The starting design is a 63-residue minibinder that lays its third helix against the strands of a lipocalin-like protein from Marinigracilibium pacificum.

Target: MLKKSYFLIFACLFVFGLASCGNEEVVNSPLIGTKWIESKMVSENCDDPELNEIDDTGCSDGFCQNLTFTQSTIIHEFVENGQATVDDGPGLPYESDGTYIYADGEKFKYKIEGDKLTIYFDSKSEGDACDEYVVFVAEN

Starting design: QPPRPFRLSPEEARIILEVLAEVGISQAGFREVQRRLVEAGFRERSLKSLYMLFAQAARRARR

Backbone model:
């Protein structure tokens, strides 16, 4: 039956095409296996300039937050006086496309610039009253 | 009057700290924070936002 041969060839082409499309996940690799230490929290470019603020305390007053990206989850760790104070901050499933982190039904713009990770919560380009974000520094 | 920003109001910070002290610093605790903030008339915030904002709330309480 000649049509069986066409069907098998067609199926192979579909499988090959699907495998090639899978490379989009490489864009997420820079986060996987990384750990980040809070450096500062920023509100800037606010419509009301009195709301502009930089909290650059980071870990210097004995309390801060850290992020760990596994292959599939974001783990928050809260540190007090040099010791972890959480009973395993919950791991949140995430995906990333190089511009956004998708977690818990929301998306958060982020960028990596050298040893800095910036995660945005409010953005004037998206219609918010301020640019509001947290800057983390890589833990090596 | 500013819109409802990412930053916590003092009342939001108080609710976060009270709920986590009652339930524990856990995903279940942060989901209860979400629910109680909405019930108190505040905007809904994601778990990711609340994790980040908890550090701010804890620092305010230490001052």
């Amino acid at each position: 039956m000649l049509k069986k041969s066409y069907f098998l060839i067609f199926a192979c082409l579909f499988v090959f095409g699907l495998a090639s499309c899978g490379n989009e996940e490489v864009v997420n690799s820079p986060l996987i296996g990384t750990k980040w230490i809070e450096s500062k929290m920023v509100s800037e470019n606010c419509d009301d300039p009195e709301l502009n603020e930089i909290d650059d305390t980071g870990c210097s007053d004995g309390f801060c937050q850290n992020l760990t990206f596994t292959q599939s989850t974001i783990i928050h760790e809260f540190v007090e006086n040099g010791q972890a104070t959480v009973d395993d901050g919950p791991g949140l499933p995430y995906e990333s496309d190089g511009t956004y982190i998708y977690a818990d039904g929301e998306k958060f713009k982020y960028k990596i610039e050298g040893d800095k990770l910036t995660i945005y919560f409010d953005s004037k380009s998206e219609g918010d009253a301020c640019d509001e974000y947290v800057v983390f520094v890589a833990e090596n | 009057q500013p819109p409802r920003p990412f930053r916590l109001s003092p009342e939001e910070a108080r609710i976060i700290l009270e709920v986590l002290a009652e339930v524990g610093i856990s995903q279940a605790g942060f989901r209860e924070v979400q629910r109680r903030l909405v019930e108190a008339g505040f905007r809904e915030r994601s778990l990711k936002s609340l994790y980040m904002l908890f550090a701010q709330a804890a620092r305010r309480a230490r001052r």

All complexes here are modelled, and all binding outcomes are predicted, not measured. The binder's Leu47, Tyr51, Met52 and Phe54 meet a largely hydrophobic surface, while its Arg7, Arg31, Arg43 and Arg59 pair with target carboxylates. Each step mutates the template, meaning the best binder so far.

Q: Would L47V+S49I+M52W+R59Q hurt the binder's grip?

A: Yes, it is predicted to weaken. Gln59 lacks the charge that pairs Arg59 with target Glu38 and Asp55, and Trp52 may crowd target Phe121 and Phe136. No reliable pose emerges, so these reasons are inferences.

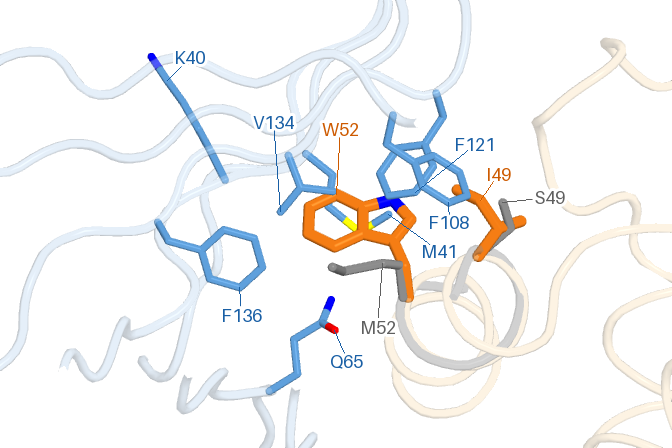
M52W and S49I on the template's pose near target Phe121 and Phe136, with old side chains gray, new ones orange and target residues blue. Here and below, any dashes link polar atoms that lie close in one sampled model; a bond that most other predictions lack is treated as absent in the text.

Q: Can I order F6M+S26I+Q27E+A55L without worrying about losing binding?

A: No, predicted binding drops. Met6 removes a ring resting against target Met41 and Phe121, and Leu55 adds bulk beside target Gln65. Either could matter, but the variant's placement is uncertain.

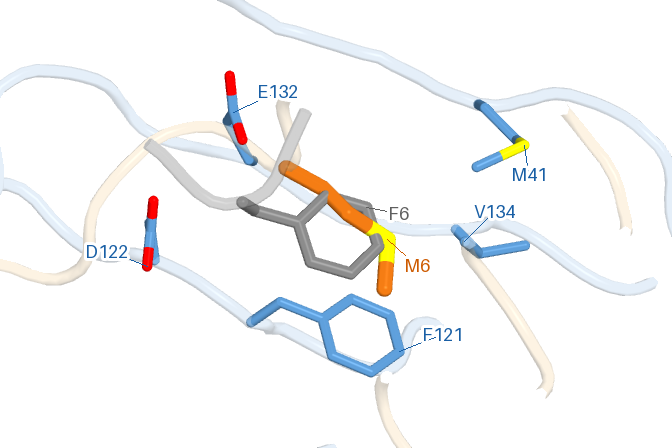
F6M on the template's pose, near target Met41 and Phe121.

Q: Would the binder bind better or worse after R4P+Q27A+F54W+A55K?

A: Worse, by prediction. In the template, Phe54 touches target Phe78, and Ala55 target Gln65. A long, charged lysine may fit poorly at 55, though there is no dependable pose to check.

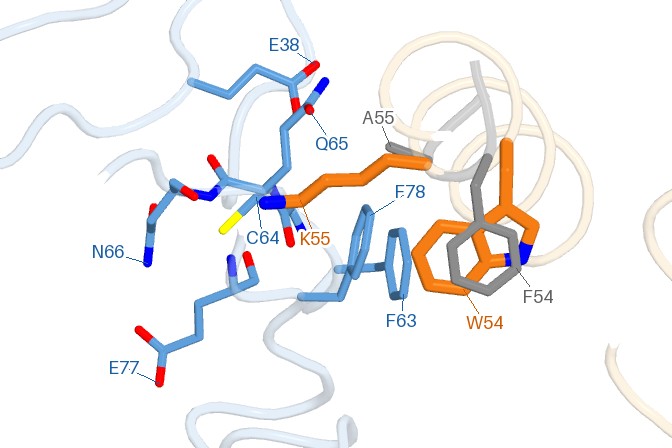
A55K and F54W on the template's pose, near target Gln65 and Phe78.

Q: With R7K+R31Y+M52I+R59I, would the binder hold on more firmly?

A: No, far less firmly, the prediction says. The replaced arginines form salt bridges to target Glu53, Asp104, Glu38 and Asp55, and only position 7 stays positive. Lost charge pairing is plausible, although the new contacts are unknown.

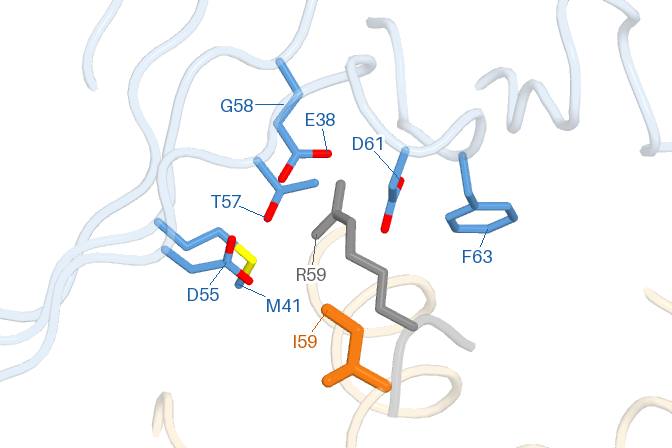
R59I on the template's pose, near target Glu38 and Asp55.

Q: What's the verdict on F6Y+Q27M+L47M+S49R?

A: Neutral: predicted binding is similar, and the template stays. Arg49 adds salt bridges to target Asp122 and Glu132, while Tyr6 moves over to target Leu51, Ala129 and Cys130. Binder Arg31 loses its bridge to target Asp104, so gains and losses may cancel.

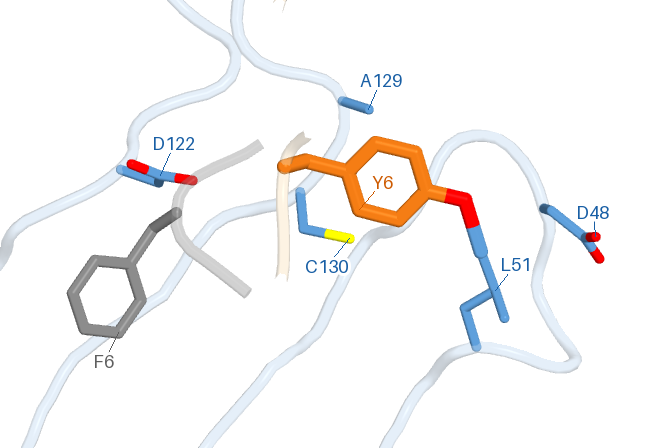
F6Y near target Leu51, Ala129 and Cys130, with the template laid onto the new pose.

Q: Would P5M+S26M+F54I+R62L loosen the binder's hold?

A: Yes, weaker binding is expected. The mutations remove the ring against target Phe78 and the arginine that hydrogen-bonds to target Asp61's backbone. Without a trustworthy pose, the cause stays open.

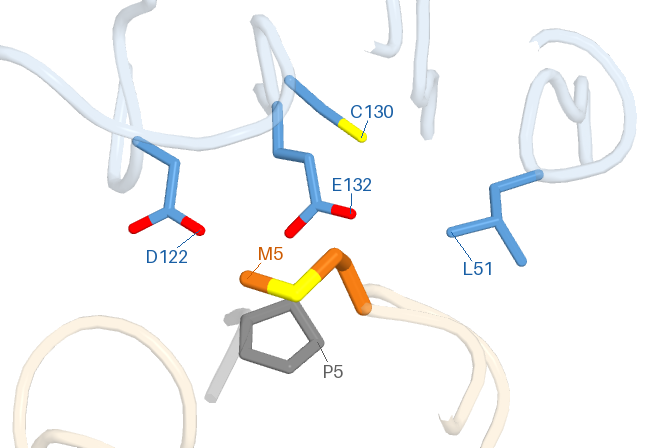
P5M near target Asp122 and Glu132.

Q: Can I make F6H+R7K+Y51K+R59Y and keep binding intact?

A: No, computed binding falls. Lys51 puts a charge where tyrosine lies against target His76 and Leu92, and Tyr59 cannot form salt bridges. Both are suspects, though the new arrangement is unresolved.

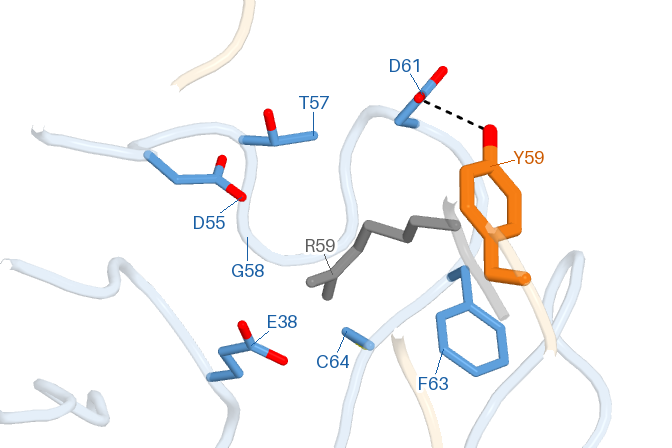
R59Y near target Glu38, Asp55 and Phe63.

Q: Is binding better or worse after L47K+Y51F+A58S+R59E?

A: Worse, in the prediction, with no settled pose. Glu59 would face target Glu38 and Asp55, probably repelling them, and Lys47 brings charge to a hydrophobic contact with target Leu92.

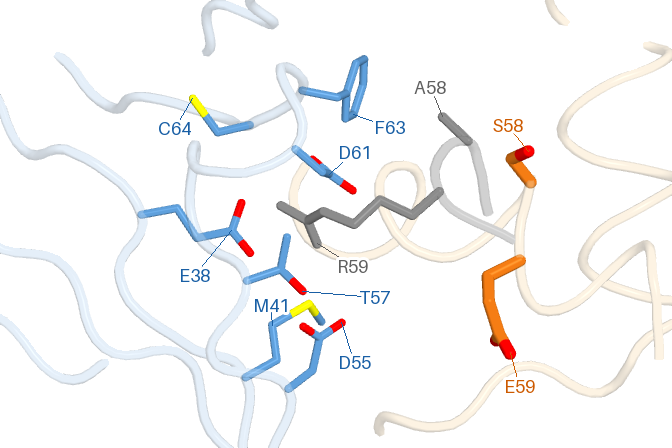
R59E and A58S on the template's pose, near target Glu38, Asp55 and Phe63.

Q: Would Q27F+F30W+S46Y+K48R give a firmer hold?

A: No, the predicted hold is far weaker. Every side chain grows, and tyrosine replaces the small serine that hydrogen-bonds to target Glu106. Crowding is possible, but the variant cannot be placed reliably.

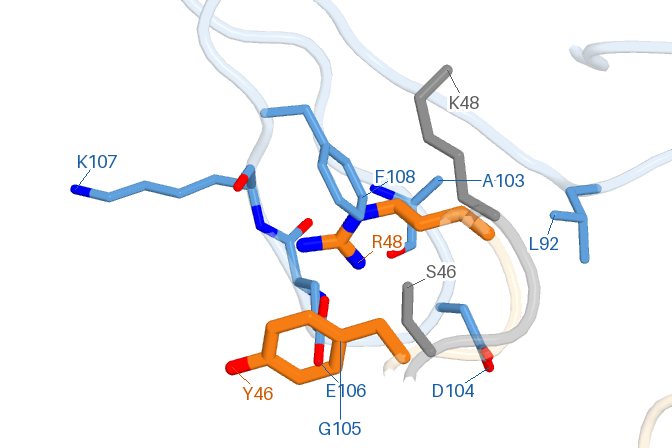
K48R and S46Y on the template's pose, near target Glu106 and Phe108.

Q: What's the verdict on P2Q+P3Y+F6Y+L47F?

A: Unfavourable, with weaker predicted binding. Phe47 may fit less well than leucine against target Leu92, and losing prolines may slacken the binder's opening loop. No clear pose supports either explanation.

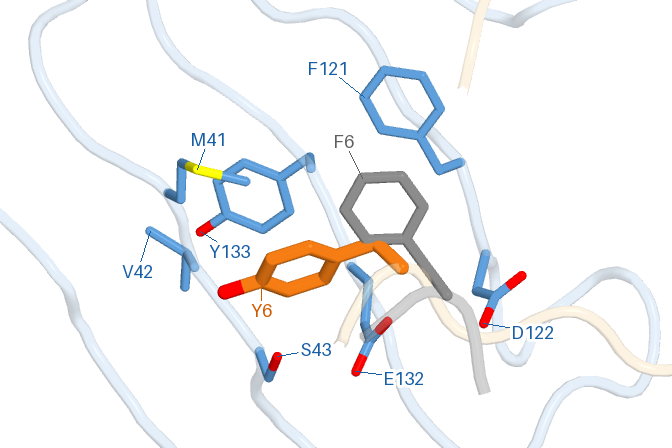
F6Y on the template's pose, near target Met41, Phe121 and Glu132.

Q: Would P5A+S46G+R59Q+R62V hurt the binder's grip?

A: No, it is predicted to hold steady, and the template stays. The binder sits differently: Gly46's backbone hydrogen-bonds to target Asp122, and Gln59 meets target Phe78 in place of the old salt bridges. This says little about whether the original pose can spare Arg59.

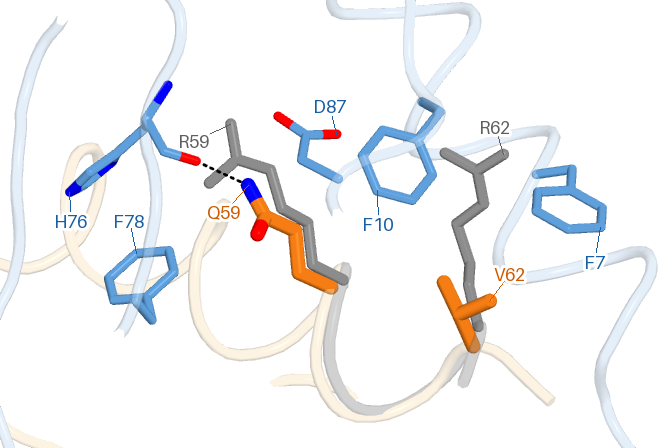
R59Q and R62V near target His76 and Phe78, with the template laid onto the new pose.

Q: Can I order L47V+S49D+F54N+A55Q without risking binding?

A: No, predicted binding drops sharply. Asn54 gives up the aromatic contact with target Phe78, and Asp49 adds negative charge beside target Phe121, near acidic residues. With the pose uncertain, both explanations are tentative.

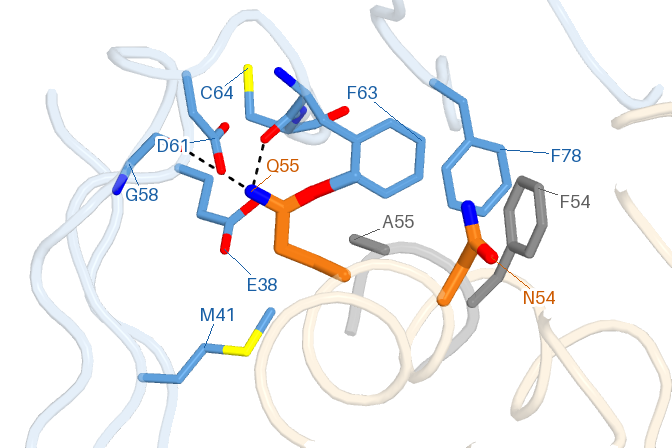
A55Q and F54N near target Phe63 and Phe78.

Q: Would the binder bind better or worse after K48L+L53I+F54W+A55G?

A: Far better, by prediction, and this becomes the template. Where Lys48 meets only target Phe108, Leu48 also reaches Leu67, Ile74 and Ala103, a nonpolar patch that plausibly prefers an uncharged side chain. Ile53 gains contact with target Met41 and Phe121.

Trp54 keeps target Phe78, adds Phe63 and hydrogen-bonds to Gln65, which the binder's Gly55 only grazes. F54W also appears in a weaker variant alongside A55K, so its neighbours may matter, and no single mutation can claim the gain.

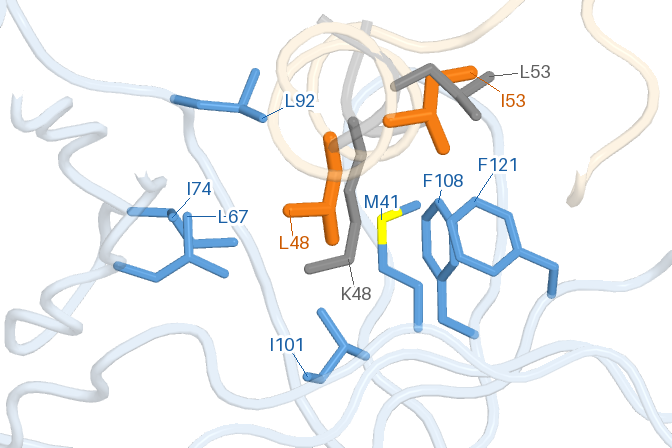
K48L and L53I near target Met41, Leu67, Ile74, Phe108 and Phe121.

Q: With F6H+I25K+L47V+I53L, would the binder hold on more firmly?

A: Yes, more firmly as modelled, and these mutations carry forward. His6 stays against target Phe121 and hydrogen-bonds to Asp128, which a phenylalanine ring cannot do. Lys25 keeps target Phe78 and adds a salt bridge to Glu80, while binder Arg7 switches from target Asp128 to Glu53. Val47 and the restored Leu53 keep their predecessors' contacts, suggesting that the polar additions help, although none is tested alone.

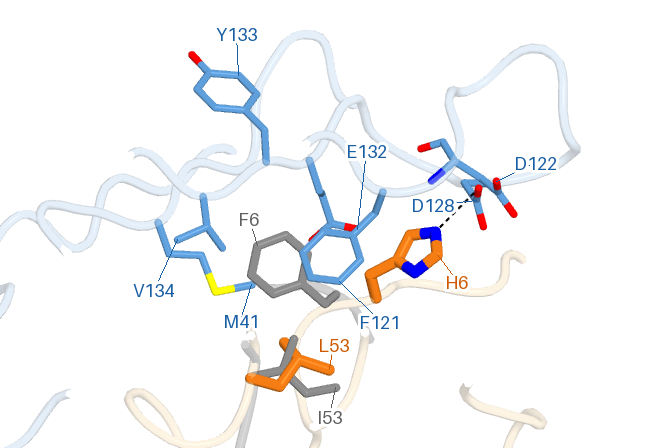
F6H and I53L near target Met41, Phe121 and Asp128.

Q: What's the verdict on V47I+L48W+M52Y+W54F?

A: Unfavourable: computed binding weakens. Trp48 touches more of the target than leucine does, but the pose shifts. Tyr52 loses methionine's contacts with target Phe108, Ile119 and Phe136, and Phe54 loses tryptophan's with target Cys64, His76 and Glu80. The larger rings at 48 and 52 may displace the helix.

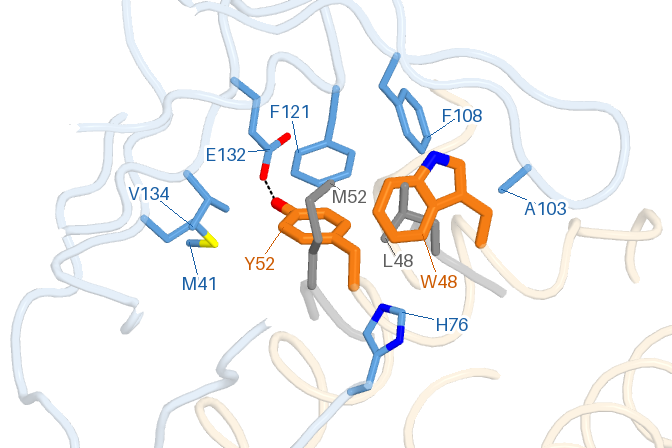
L48W and M52Y near target His76, Phe108 and Phe121.

Q: Would H6F+K25F+L48Y+M52Y hurt the binder's grip?

A: Yes, a large loss is predicted. Phe6 and Phe25 forfeit the hydrogen bond to target Asp128 and the salt bridge to target Glu80. The pose shifts, and Tyr52 again misses target Phe108, Ile119 and Phe136. Tyr48 makes broader contact, apparently without compensating.

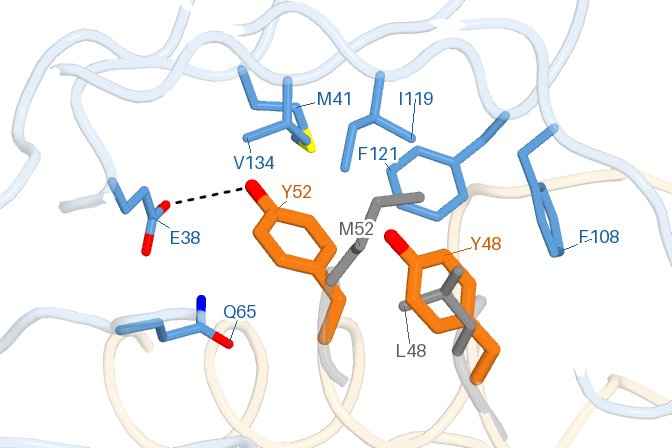
M52Y and L48Y near target Gln65, Phe108, Ile119 and Phe121.

The best design is the start plus F6H+I25K+L47V+K48L+F54W+A55G. Its interface is modelled with confidence, and it is predicted to bind far better than the start.

Final design: QPPRPHRLSPEEARIILEVLAEVGKSQAGFREVQRRLVEAGFRERSVLSLYMLWGQAARRARR

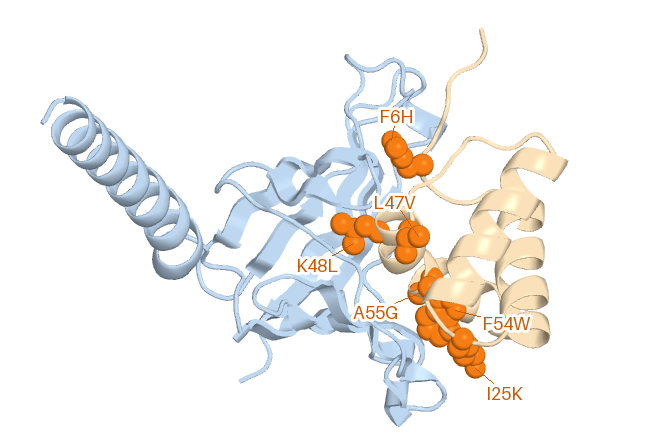
The final complex, with the target pale blue, the binder pale orange and side chains that differ from the start as orange spheres.

The predictions favour a hydrophobic face on the binder's third helix: leucine at 48 against target Ile74, Ala103 and Phe108, tyrosine at 51 against target His76 and Leu92, flexible methionine at 52 against target Phe121 and Phe136, and tryptophan at 54 against target Phe78, with a small residue at 55.

Around that face, they favour partners for the target's acids: binder His6 for Asp128, Arg7 for Glu53, Lys25 for Glu80, Arg31 for Asp104, and Arg59 for Glu38 and Asp55. They disfavour combinations that strip these charges, put lysine at 51 or asparagine at 54, or place large rings at both 48 and 52. Because the mutations come in groups, each preference remains an inference.